Q: How does a small protein recognise a surface where acidic side chains sit beside a tryptophan and other nonpolar groups? Covering a carboxylate costs it its water, while nonpolar surface favors being covered. The target here is a barstar (barnase inhibitor) domain-containing protein from Streptomyces.

Target sequence: MNLEPGLTVIRPDGADEAIKAAAAEGRPLYQFATDDQAGSEALFCAVRSALPLDPPVVGSSSWDALSDSLWEGIHSKNHGRVAILWTDATTFADESPEDYRMAIAVLKGVAEALSDETATVGRPTDVCIYVGRSDNPVR

Starting minibinder: MTLLDALEVVRRVFADNPKAKAAGEAILNRLKAEGVEYGYFMAYLDDDGSHHMRYVRLQNGEPKKIYARYPKQ

Predicted complex (target, then binder):
Amino acid sequence: MNLEPGLTVIRPDGADEAIKAAAAEGRPLYQFATDDQAGSEALFCAVRSALPLDPPVVGSSSWDALSDSLWEGIHSKNHGRVAILWTDATTFADESPEDYRMAIAVLKGVAEALSDETATVGRPTDVCIYVGRSDNPVR
Amino acid sequence: MTLLDALEVVRRVFADNPKAKAAGEAILNRLKAEGVEYGYFMAYLDDDGSHHMRYVRLQNGEPKKIYARYPKQ
């Protein structure tokens, strides 16, 4: 599996290949799971302990706060390359499609902002994001 | 993002908190007056009514980050 910058939706059984690919190139990997849960609280609960957030997003469900916190957490670590894996978003996407769209927008937007040489003042990070999801209806 | 774009964001996002709006504008206008280059900029309203602003600039060859929080008015 060849890691691509930005956000890619994969089948949930592709998660192991993404993990192996990140390990093979020595890319730090952050993974989180929402399992059979849905809604914004489930997402924020899953990411607080799994993603590098600065400041911690405790007691807040603001998507803007999450976006800013994740940008800072990744930028300050300055690894140059990272991967993020949402192992199985199927239930989350099916039961809370609006919150799924917001979460995807945050992840994608943070990856784009971190790739920008100007925005990062010369310290970009190549972020590869993989979201596991079973058969997605046309959207 | 240009300084003008950042000022427009502050004016829109902080519209309901005149103290936060004025403070954010003062910071950005000072950066303009000093000719300071900056990169990432974000302004948002949190669930508790507080307003937040972050920007990143180059200072002495290194990224310098400033984070400001304005409580609910």

A: Every structure and outcome here is a model's prediction rather than a measurement. Each candidate edits the binder and is compared with the working design, the best so far.

Q: Does L45→E gain or lose affinity?

A: It gains a great deal of predicted affinity and is carried forward. Leucine and glutamate at this first-strand position both only graze target S62, so the contacts don't explain the gain.

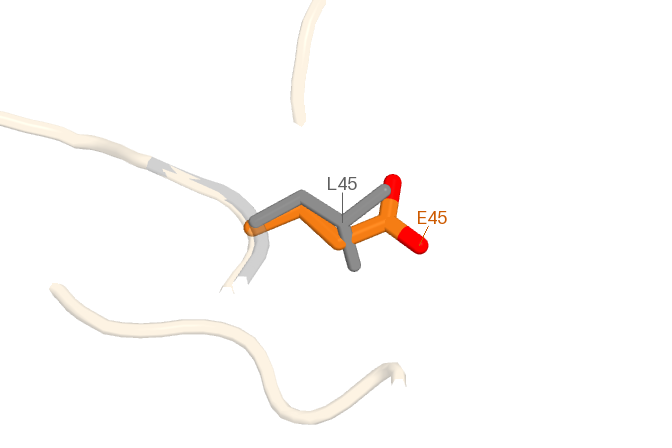
L45→E, with the old side chain gray and the new one orange; target residues, blue in close-ups, are too distant to appear here. Only one of the repeated predictions is pictured each time, with dashes for its possible hydrogen bonds; the text goes by what most predictions agree on, which may be fewer bonds.

Q: How does R57→N alter recognition of the target?

A: Predicted recognition worsens sharply, so arginine stays. Either residue just brushes target V121, but binder K65 stops packing against target H75. Asparagine is a poor strand former and may unsettle the binder's second strand.

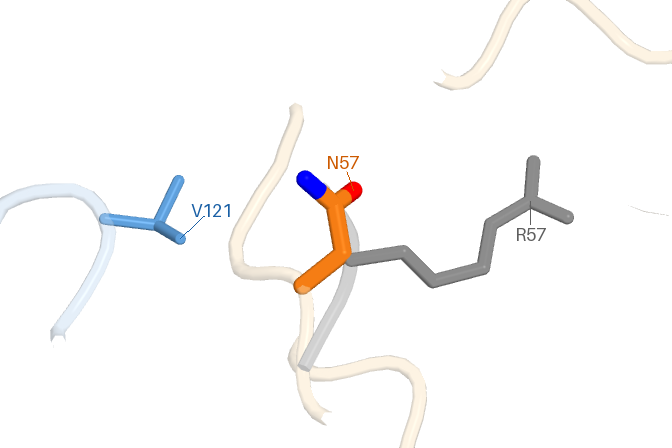
R57→N beside target V121.

Q: Suppose R54→L were present. Would this be a poorer binder?

A: Yes, a far poorer one in the prediction, and the edit is dropped. From the second strand, R54 lies against target D68 and E72, forms salt bridges with both, and hydrogen-bonds to the backbone of target D54. The leucine candidate cannot be placed reliably, plausibly because leucine offers this acidic patch neither charge nor side-chain hydrogen bonds.

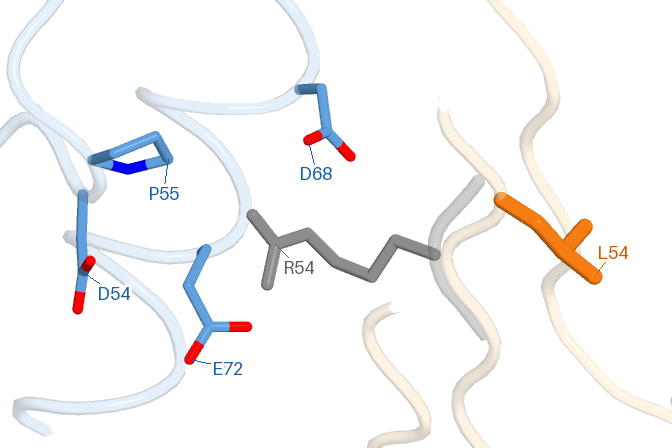
R54→L laid onto the working design's pose, with target D54, P55, D68 and E72.

Q: Should Y40→Q be avoided?

A: Yes, predicted binding drops steeply. Y40, on the first strand, hydrogen-bonds to target D68, rests against W71 and pairs backbone to backbone with A119. Glutamine keeps the pairing and touches W71 and A119, but loses the D68 bond. Other contacts rearrange, with binder K65 switching its salt bridge from target E72 to D68 and binder R54 losing its bond to target D54. The aromatic ring may help seat the interface.

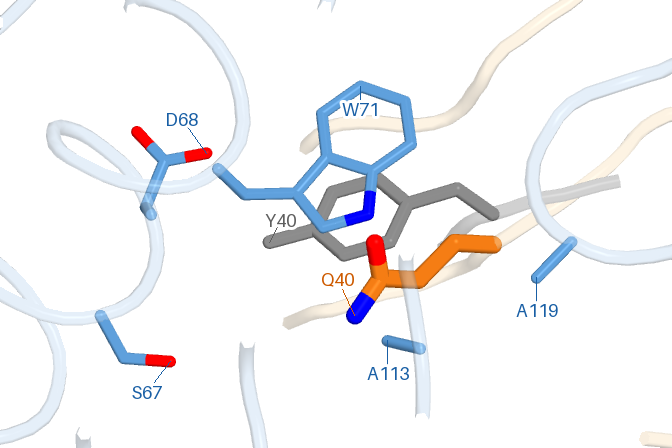
Y40→Q with target D68, W71 and A119.

Q: Does Y38→R raise or lower affinity?

A: It lowers computed affinity greatly and is set aside. This first-strand tyrosine has no steady target contact, whereas arginine reaches target T118, and binder R54 gains contact with target W71. These added contacts leave the loss unexplained.

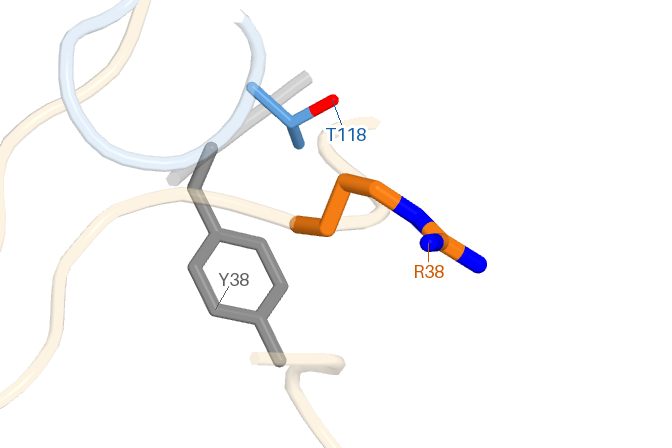
Y38→R beside target T118.

Q: What does M42→N do to recognition?

A: Modelled recognition worsens, so methionine stays. M42 extends from the first strand across target D64 and D68, and asparagine trades that packing for a hydrogen bond to D68. The shorter side chain probably covers too little of the target helix.

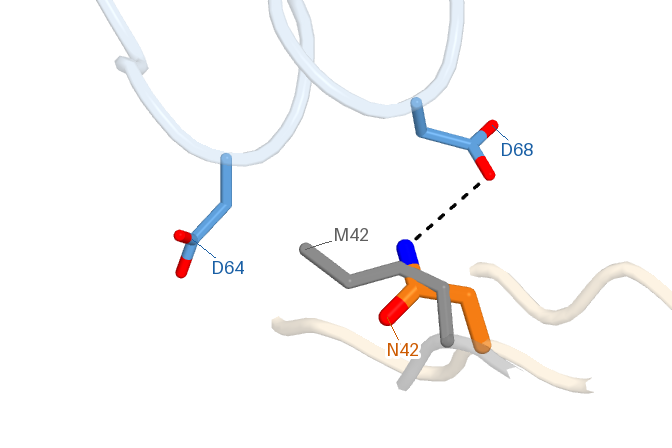
M42→N with target D64 and D68.

Q: Suppose Y40→F and M42→N came together. Would binding be poorer?

A: Yes, it is predicted to be far poorer, and neither is kept. No dependable pose emerges. Chemically, the pair removes both the hydroxyl that bonds to target D68 and the methionine lying over D64 and D68. M42→N already hurts alone, and this candidate cannot show what Y40→F does by itself.

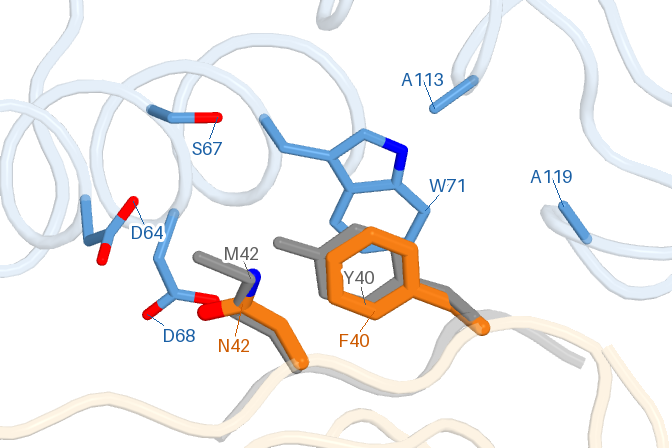
Y40→F and M42→N laid onto the working design's pose, with target D64, D68, W71 and A119.

Q: Is Y55→V an edit to avoid?

A: No, it boosts predicted binding and joins the working design. Neither residue at this second-strand position touches the target steadily, and binder K65 loses its packing on target H75. The contacts offer no explanation, though valine's preference for strands might help the fold.

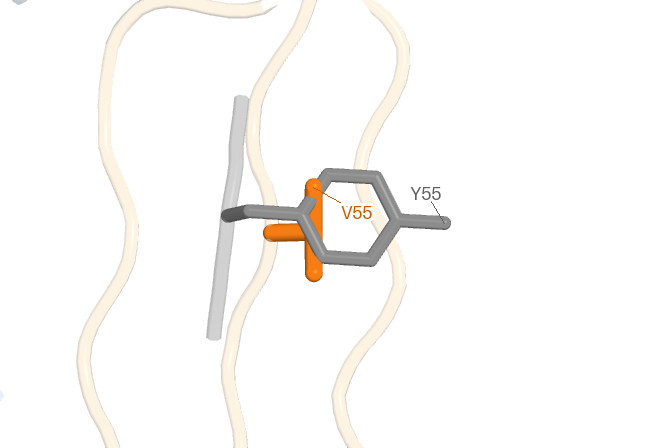
Y55→V, with no target residue near enough to draw.

Q: Is affinity gained or lost with V56→F?

A: Much predicted affinity is lost, so valine remains. On the second strand, V56 nestles against target W71 and V121. Phenylalanine keeps those contacts and adds target H75 and T120, but binder P63 loses its packing against target V121 and R123. The larger ring may wedge the neighboring third strand away.

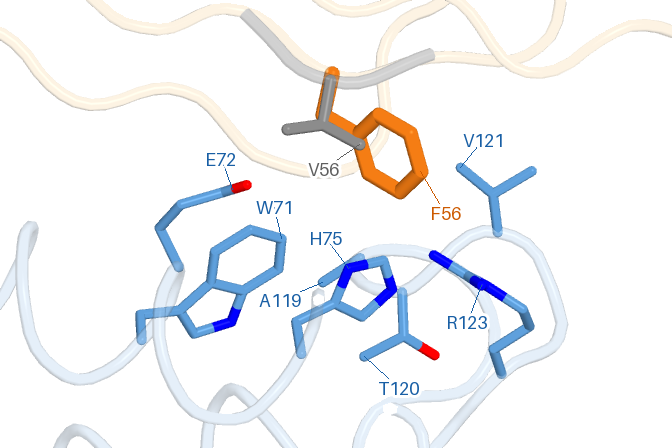
V56→F among target W71, H75, T120, V121 and R123.

Q: How does M42→K change recognition?

A: Predicted recognition is essentially unchanged, and methionine is retained. Lysine preserves the packing on target D64 and D68 and adds a salt bridge to D64. Taken with the asparagine result, this suggests that reach matters more here than charge.

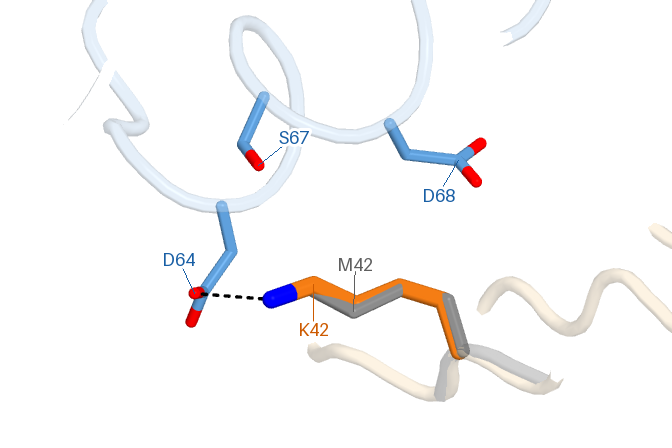
M42→K with target D64, S67 and D68.

Q: With R57→Y present, would the binder be poorer?

A: No, it is predicted to be better, and the edit is carried forward. Tyrosine, like arginine, only skims target V121, but binder Y40 now packs against target A119 and binder K65 regains its packing on target H75. Tyrosine suits strands and asparagine does not, so both results here could reflect support of the sheet.

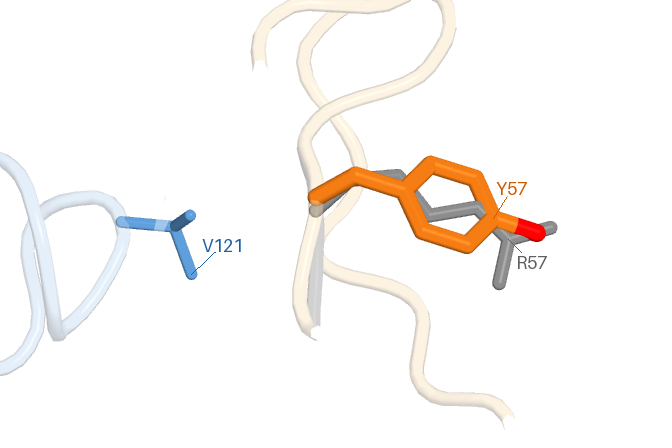
R57→Y beside target V121.

Q: Should the pair E37→Q and Y38→L be avoided?

A: No, it improves computed binding, and both enter the working design. Q37 brushes target T118 where glutamate has no steady contact, position 38 grazes T118 before and after, and binder R54 gains packing on target W71. Removing a negative charge may help near an acidic target, but neither edit can be credited alone.

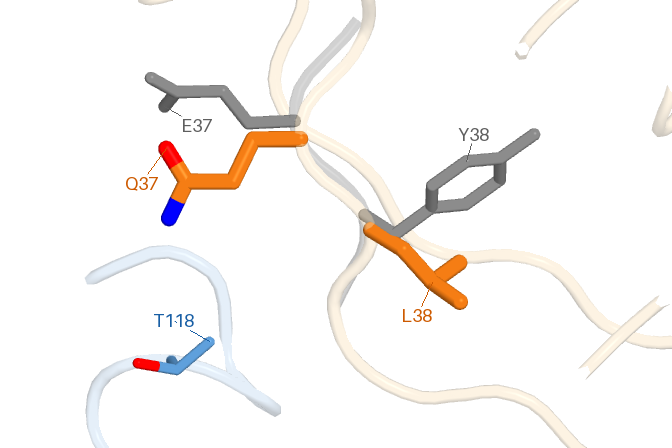
E37→Q and Y38→L near target T118.

Q: Does G39→L gain or lose affinity?

A: It loses heavily in predicted affinity, so glycine stays. G39 sits on the first strand, just within reach of target T118, A119 and V121, and the leucine candidate has no trustworthy pose. A bulky side chain probably obstructs the close approach that lets binder Y40 pair with the A119 backbone.

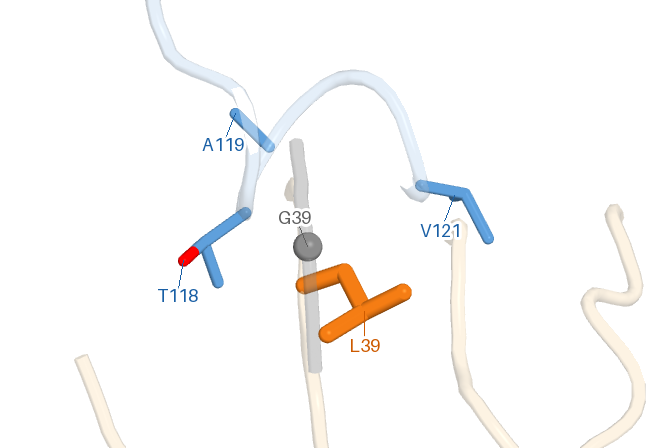
G39→L laid onto the working design's pose, with target T118, A119 and V121.

Q: How does Y44→F affect recognition?

A: Modelled recognition is about the same, and tyrosine stays. Both rings lie from the first strand across target D64, A65 and D68, suggesting that the hydroxyl adds little.

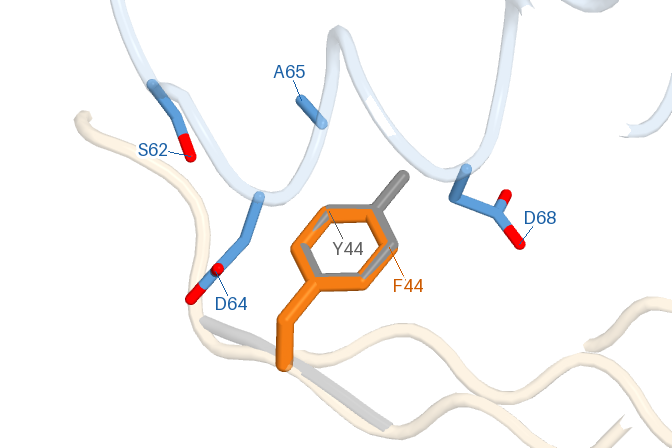
Y44→F with target S62, D64, A65 and D68.

Q: Suppose the binder carried Y40→W. Would it be poorer?

A: No, it is expected to bind about as well, so the working design stands. Tryptophan keeps the hydrogen bond to target D68, the contact with W71 and the backbone pairing with A119. It packs against target A113 in place of A119, and binder R54 loses contact with W71. There seems to be room for a larger ring.

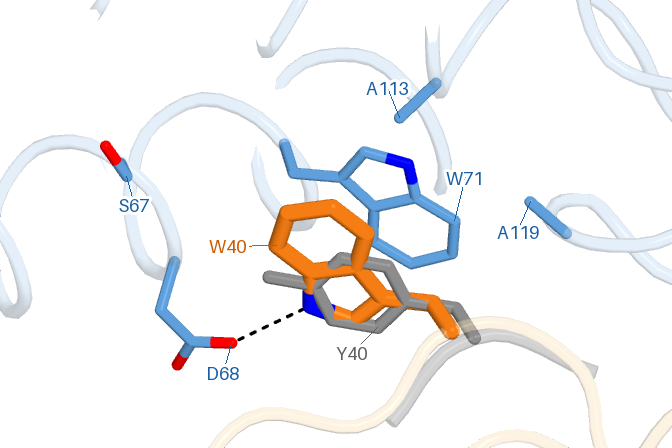
Y40→W with target D68, W71, A113 and A119.

Q: Should Y40→F on its own be avoided?

A: Not necessarily; it is predicted to be neutral, and tyrosine is retained. Phenylalanine loses the bond to target D68, keeps the W71 and A119 contacts, and adds A113. Binder Y44 now hydrogen-bonds to D68, perhaps compensating, while binder M42 gains contact with target S67 and binder R54 loses W71. Since glutamine fares badly and all the tested rings do similarly, aromatic packing appears to be what counts.

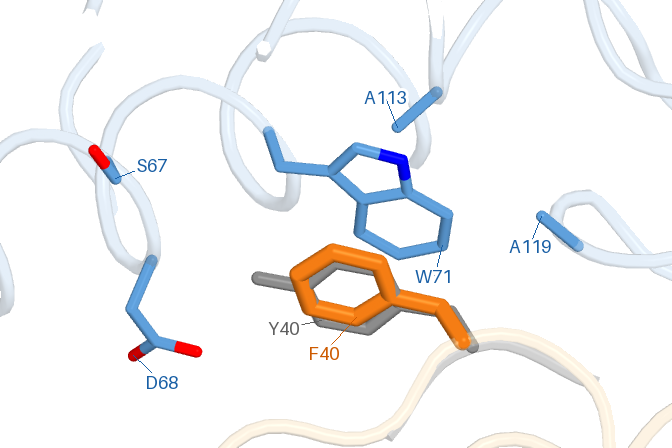
Y40→F with target S67, D68, W71, A113 and A119.

Q: Which design ranks best overall?

A: The one carrying E37→Q, Y38→L, L45→E, Y55→V and R57→Y. It ranks far above the start, with a confidently predicted interface.

Its sequence: MTLLDALEVVRRVFADNPKAKAAGEAILNRLKAEGVQLGYFMAYEDDDGSHHMRVVYLQNGEPKKIYARYPKQ

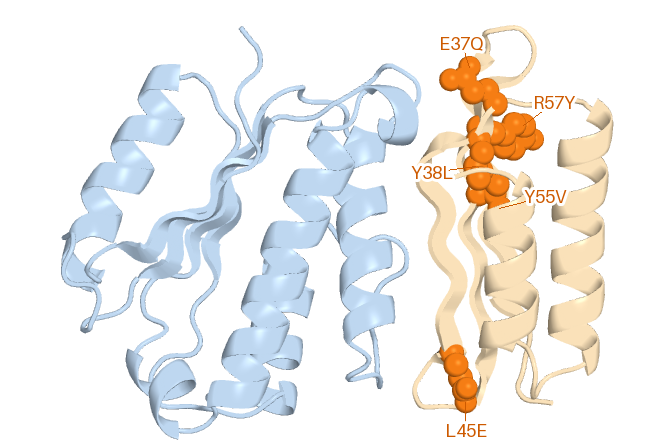
The whole final complex, with the target pale blue, the binder pale orange and side chains that differ from the start as orange spheres.

Q: What does this target want from a binder?

A: The predictions favor a sheet laid across the target helix bearing D64, D68, W71 and E72. On the binder, they favor arginine at 54 for the acids, an aromatic ring at 40 against W71, a long side chain such as methionine or lysine at 42, tyrosine or phenylalanine at 44, compact valine at 56 and glycine at 39. Binder K65 also meets target E72 and H75, and binder D46 and D47 hydrogen-bond to target S60 and S61, though no edit tests these.

Around that core, the predictions favor binder E45, V55, Y57 and Q37 together with L38, all of which touch the target lightly at most. They disfavor bulk at 39 or 56, leucine at 54, glutamine at 40, asparagine at 42 or 57, and arginine at 38, even where the edit adds contacts.